Editing a minibinder against a bacterial YdgH/BhsA/McbA-like protein

The target was a bacterial YdgH/BhsA/McbA-like domain-containing protein, possibly just one domain of it.

Target sequence: MKNVKYIAAVLALSAISFGSMAATEVQSSSSPKVGVVSVTGADTLESLSTELSKKADKAGASSFRIISASGKNQLSGVAEIYN

Starting binder: DELKDFLVNVIKTLQGKPESDIPEILKAVLDDANENYGDDVKAVLKEAVQEVAKEDPEGAKKLAKVFTKFLS

Predicted complex (target, then binder):
């Protein structure tokens, strides 16, 4: 059945959507800041962003904005989080 | 090193923030850094504050009372 691959992809995407309440990175927000999260020692920019999103989600936020980030071999960042 | 450079960047970012935001941001950064870097974070933060203070002494005064809580 040709749709089995697409159905599996949709289920995987849907599972991410259902099982993930991870906060979305934004470049600006009009909402009041509800907290701050930080990650130090990430190996990649993707890992830094993922860990910040996880921490924001754990704090009950729906979005985060990175306010400082730096590093070459170990990436670190701090983000404001919003509802 | 890279941790010091990050902390310098954070301190410079905090200089543009209201004083009421500073303790929360610094606590979040230091809590995570302590988990990953252990005992040296306090010393590195102190070096980072000193470096920023050379560049902008007025900004450093704004931050000094907040940093005393974390450096003590």
């Amino acid at each position: 059945m040709k749709n089995v691959k697409y159905i599996a992809a949709v289920l995987a995407l849907s599972a991410i959507s259902f099982g993930s309440m991870a906060a979305t990175e934004v470049q600006s927000s009009s909402s009041p800041k509800v907290g701050v999260v930080s990650v130090t020692g990430a190996d990649t920019l993707e890992s830094l962003s993922t860990e910040l999103s996880k921490k924001a989600d754990k704090a009950g936020a729906s979005s985060f904005r990175i306010i400082s980030a730096s590093g070459k071999n170990q990436l670190s960042g701090v983000a404001e989080i919003y509802n | 090193d890279e941790l010091k450079d990050f902390l310098v960047n954070v301190i410079k970012t905090l200089q543009g923030k209201p004083e009421s935001d500073i303790p929360e941001i610094l606590k979040a950064v230091l809590d995570d850094a302590n988990e990953n870097y252990g005992d040296d974070v306090k010393a590195v933060l102190k070096e980072a504050v000193q470096e920023v203070a050379k560049e902008d002494p007025e900004g450093a005064k704004k931050l000094a009372k907040v940093f005393t809580k974390f450096l003590s």

All structures and effects on binding were computed, not measured in experiments.

Round 1 made the binder edits F6->H/D21->Y. F6, in helix 1, lay against target T40, S76 and G77, while D21, in helix 2, formed a salt bridge with target K33 near the like-charged target E80. The predicted consequence was greatly weakened binding. H6 lost G77, Y21 traded the salt bridge for a hydrogen bond to E80, and binder E2 lost part of its hold on a target loop. Poorer packing or the missing charge pair could have been responsible.

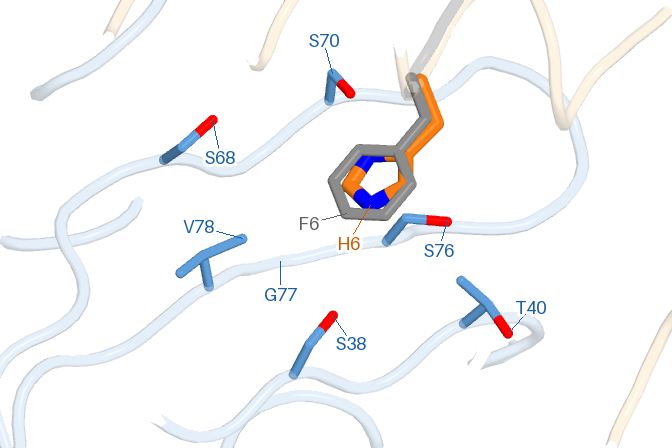
F6->H beside target T40, S76 and G77, with the old side chain gray, the new one orange and target residues blue. The close-ups each come from a single predicted structure, whose polar contacts are dashed; the text counts only contacts that most of the models share.

Round 2 tried E2->L/V10->T in helix 1. E2 hydrogen-bonded to the backbone of target loop residues K72, N73 and Q74, and V10 grazed target S68 and V78. Given these edits, predicted binding dropped. L2 merely rested against Q74, and T10 kept the same faint contacts. The likely cost was that a leucine side chain cannot accept hydrogen bonds.

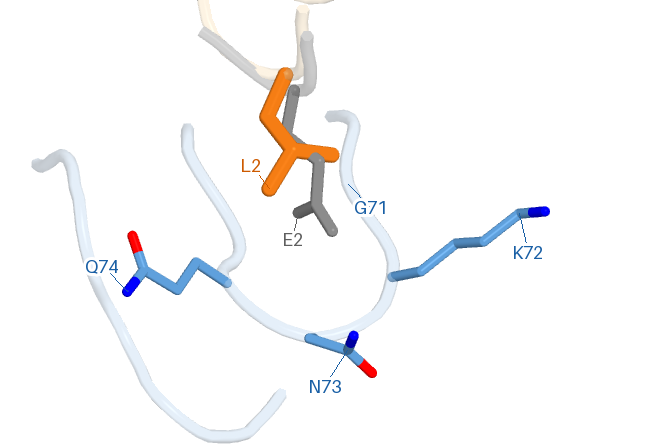
E2->L beside target G71, K72, N73 and Q74.

Round 3 tested K17->R/D32->E. K17, in a binder loop, paired with target E80 near target R65. D32, in helix 2, lay along target S38 to T40, hydrogen-bonded to T40 and paired with target K55. The variant was predicted to bind about as well as the parent sequence, the best design so far, which stayed in place. Both new residues kept these contacts, presumably because their charges were conserved, although binder Y37 lost its hydrogen bond to target Q74.

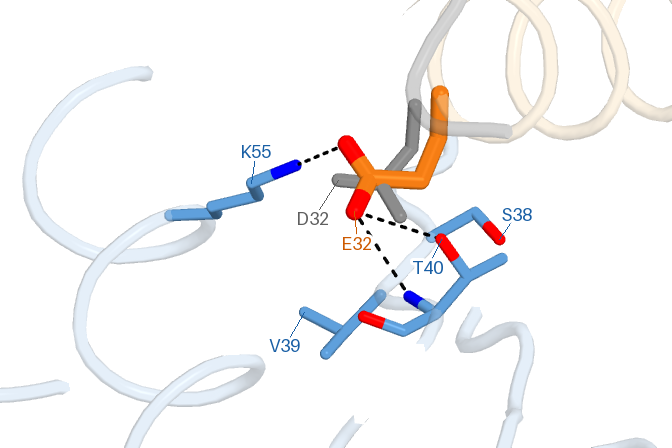
D32->E beside target S38, V39, T40 and K55.

Round 4 introduced D21->W/A33->T in helix 2, where D21 paired with target K33 and A33 brushed target T40. With these edits, modelled binding weakened sharply. The binder could not be placed reliably, so there were no new contacts to interpret. As in round 1, an aromatic ring had replaced the acid at position 21, suggesting that its charge mattered.

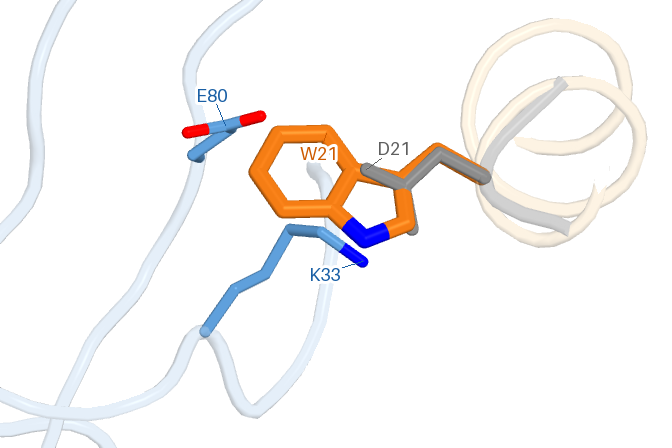
D21->W, overlaid on the parent's pose, beside target K33 and E80.

Round 5 combined E2->D/N36->M. E2 held the target loop, and N36, in helix 2, hydrogen-bonded to target T40. The computed consequence was roughly preserved binding, and the parent sequence was retained. The shorter D2 still bonded to the backbone of target K72, N73 and Q74, while M36 gave up the T40 bonds and touched target G41. The edits may each have been neutral, or may have offset one another.

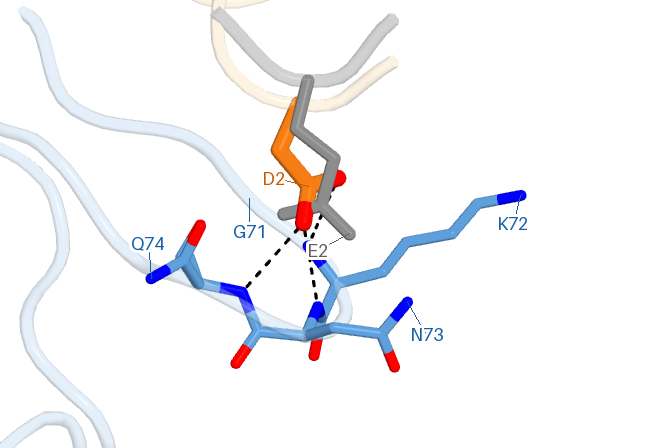
E2->D beside target G71, K72, N73 and Q74.

Round 6 made E2->H/A28->D. E2 bonded to the target loop, and A28, in helix 2, sat against target V36. Predicted binding to the target fell steeply, and no trustworthy arrangement of the complex emerged. Pressing a charge against valine was plausibly costly, as was removing the acid from position 2, but the effects could not be separated.

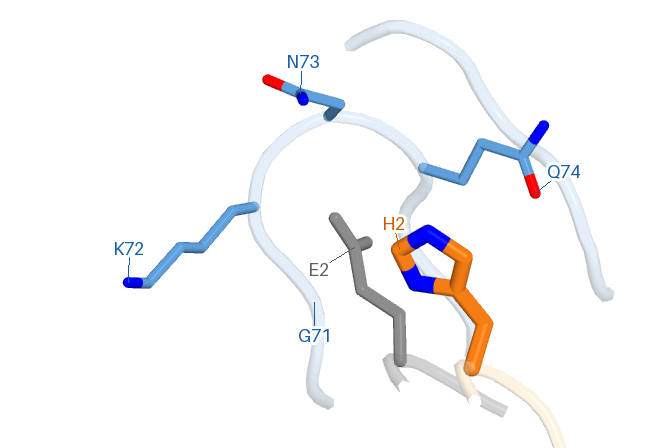
E2->H beside target G71, K72, N73 and Q74.

Round 7 tried D21->W/D32->V, replacing the acids that paired with target K33 and K55. The variant was predicted to be a far weaker binder than the parent sequence. Its placement was uncertain, but neither new side chain could form a salt bridge, which offered a likely explanation.

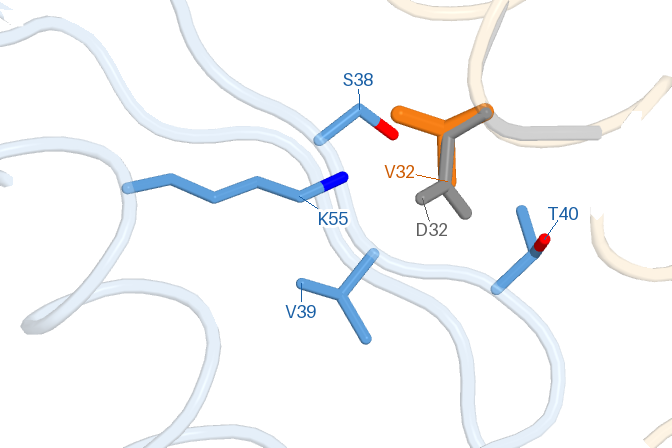
D32->V, overlaid on the parent's pose, beside target S38, V39, T40 and K55.

Round 8 tested K17->Y/K62->R. K17 paired with target E80, whereas K62, in helix 4, had no lasting target contact. With these edits, predicted binding held about steady, and neither was adopted. Y17 hydrogen-bonded to E80 and leaned on target I67. Those contacts, with relief of the repulsion from target R65, may have made up for the lost salt bridge.

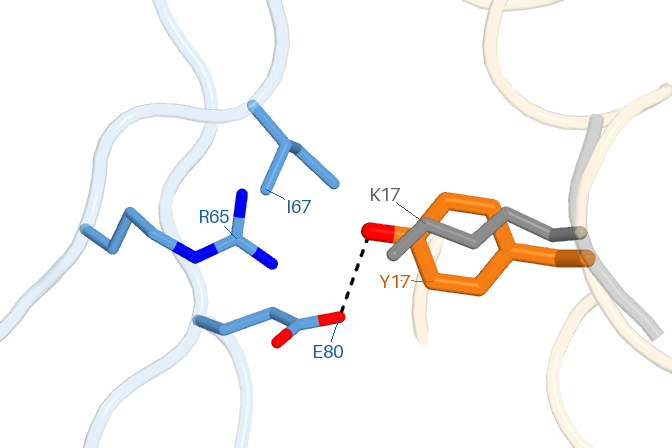
K17->Y beside target R65, I67 and E80, with the old binder overlaid on the new pose.

Round 9 introduced E2->L/D5->A in helix 1. E2 gripped the target loop, and D5 only skimmed target S70. The expected consequence was weakened binding. L2 scarcely reached target Q74, and binder Y37 lost its bond to that residue. The resemblance to round 2 pointed to the missing loop hydrogen bonds.

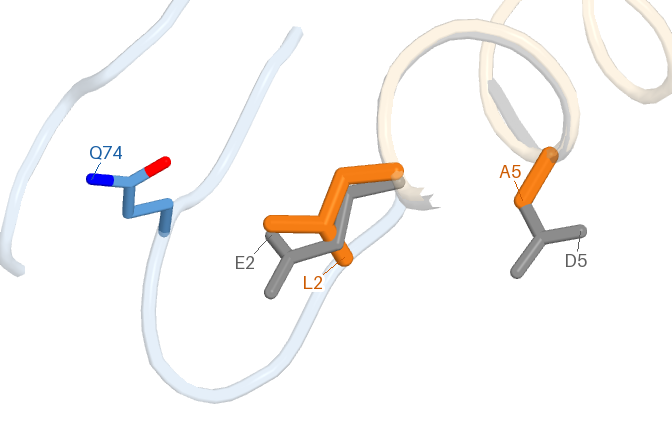
E2->L/D5->A with target Q74, the old binder overlaid on the new pose.

Round 10 made V10->T/E24->W. V10 lightly touched target S68 and V78, while E24, in helix 2, paired with target K33 and lay over target G35 and V36. Computed binding dropped. W24 spread across K33 to V36 without a salt bridge, and binder E2 and Y37 lost bonds to target K72 and Q74, respectively. Broader packing apparently did not replace the charge pair, though T10 may have contributed.

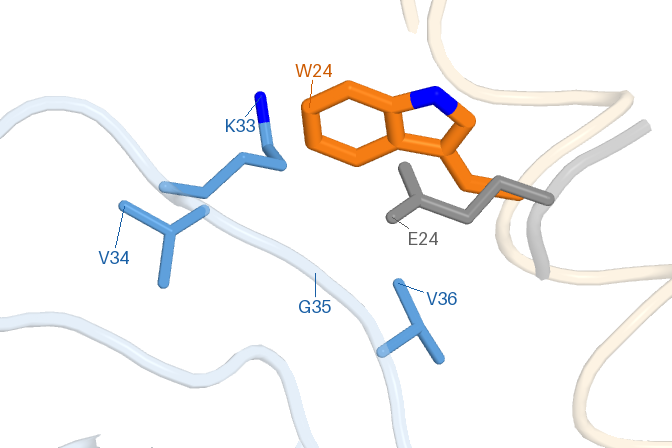
E24->W beside target K33, V34, G35 and V36.

Round 11 tried F6->L/V10->L. F6 covered target T40, S76 and G77, and V10 was just within reach of target S68 and V78. This variant was modelled as a much weaker binder. L6 exchanged T40 for V78, L10 engaged S68, and binder N9 and T13 gained bonds to the target backbone, yet binder E2 partly released the target loop. Helix 1 may have shifted, gaining contacts at the expense of more valuable ones.

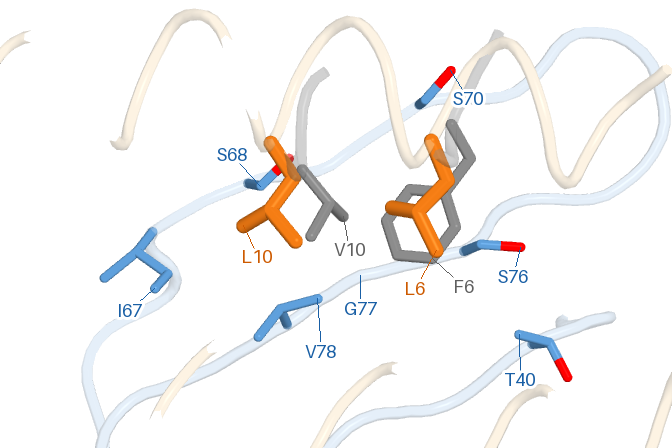
F6->L/V10->L beside target T40, S68, S76, G77 and V78.

Round 12 combined E2->D/L26->A. E2 bonded to the target loop, and L26, in helix 2, made no consistent target contact. With these edits, predicted binding improved, and the variant became the parent sequence. D2 kept the backbone bonds and also nestled against target G71 and Q74, while A26 stayed off the interface. The shorter acid may have fitted more snugly, but it had brought no net gain in round 5, so it could not take sole credit.

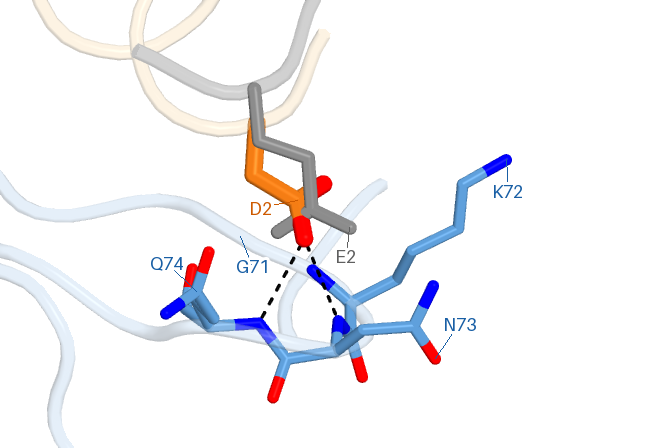
E2->D beside target G71, K72, N73 and Q74.

Round 13 added N36->K/V44->A. N36 hydrogen-bonded to both the backbone and side chain of target T40, and V44, in helix 3, had no stable target contact. The predicted consequence was strengthened binding, and both edits joined the parent sequence. K36 kept only the backbone bond, and A44 gained no contact, so the contacts did not explain the improvement.

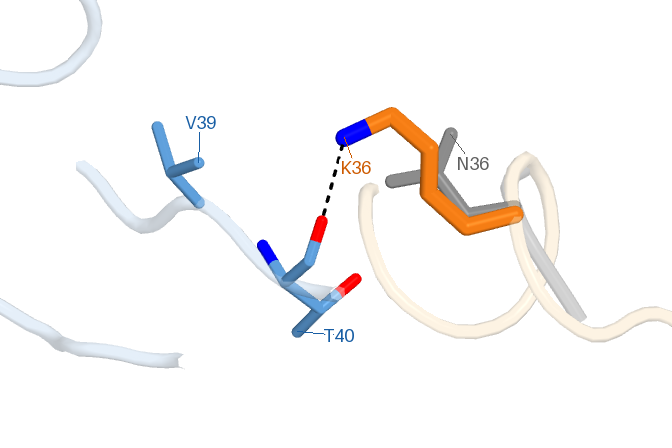
N36->K beside target V39 and T40.

Round 14 tested T13->I/K17->R. T13, in helix 1, rested on target I67, and K17 paired with target E80. Given these edits, expected binding dropped. R17 kept the salt bridge, but I13 met target S68 instead of I67, and binder V29 lost target V78. The bulkier isoleucine may have disturbed the packing on this hydrophobic patch.

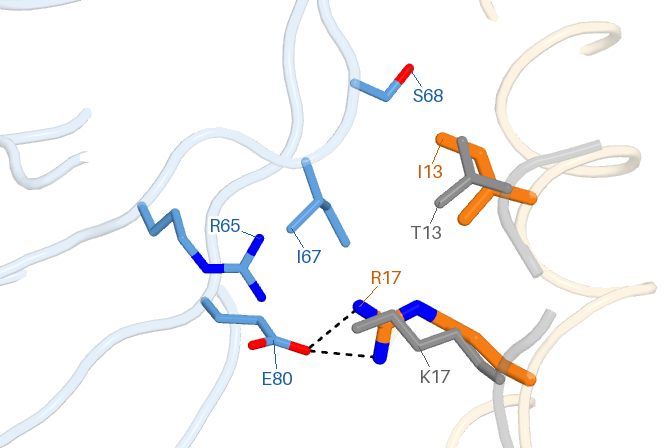
T13->I/K17->R beside target R65, I67, S68 and E80.

Round 15 made K17->R/N34->I. K17 paired with target E80, while N34, in helix 2, had no regular partner on the target. The variant was predicted to bind far more weakly than the parent sequence. R17 retained the pairing and I34 found no partner, but binder T13 lost target I67. These small changes did not readily explain so large a drop.

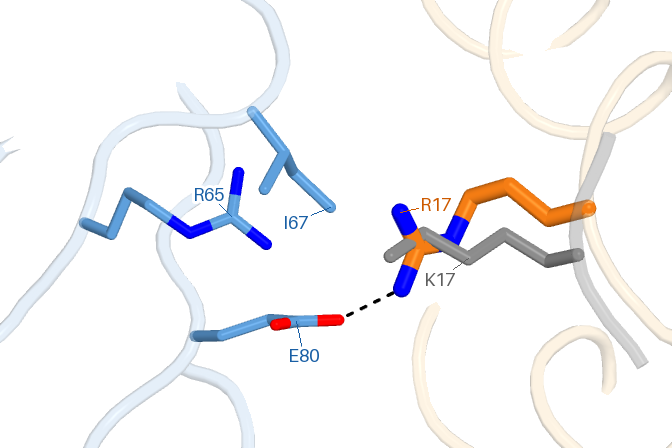
K17->R beside target R65, I67 and E80.

Round 16 tried I11->A/K17->R. I11, in helix 1, made no persistent target contact, and K17 paired with target E80 near target R65. With these edits, computed binding weakened greatly. R17 kept E80 but now also approached the positive target K33. Binder V29 lost target V78, while binder K36 settled against target T40. Shrinking I11 may have loosened the binder's own core, and arginine, though tolerated in round 3, may have added repulsion here.

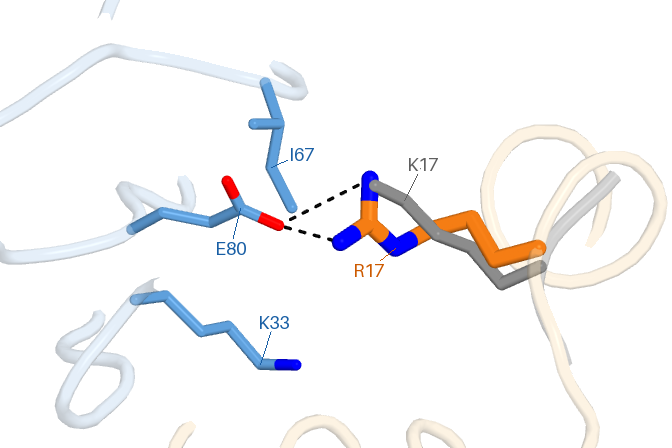
K17->R beside target K33, I67 and E80, with the old binder overlaid on the new pose.

The best design came from round 13 and carried E2->D/L26->A/N36->K/V44->A. It was predicted to bind far better than the starting binder, through a confidently modelled interface.

Final binder: DDLKDFLVNVIKTLQGKPESDIPEIAKAVLDDANEKYGDDVKAALKEAVQEVAKEDPEGAKKLAKVFTKFLS

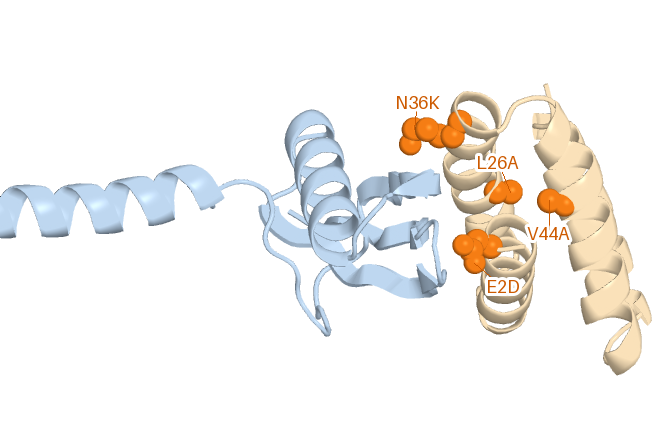
The final complex, with the target pale blue, the binder pale orange and side chains that differ from the start as orange spheres.

Overall, the predictions favored an acid at binder position 2, aspartate in the best design, to hold the backbone of target K72 to Q74, and phenylalanine at 6 over target T40, S76 and G77. They also favored acids at 21 and 24 facing target K33, and at 32 facing target T40 and K55. Binder T13, I25, A28 and V29 covered the hydrophobic target residues V36, I67 and V78, and binder Y37 bonded to target Q74. Position 17 accepted lysine or tyrosine as a partner for target E80, and lysine at 36 and alanines at 26 and 44 accompanied the gains. Because edits came in pairs, each assignment remained an inference. The changes to avoid appeared to be removing the interface acids, replacing F6, putting a charge at 28, enlarging T13, and combining R17 with alanine at 11 or isoleucine at 34.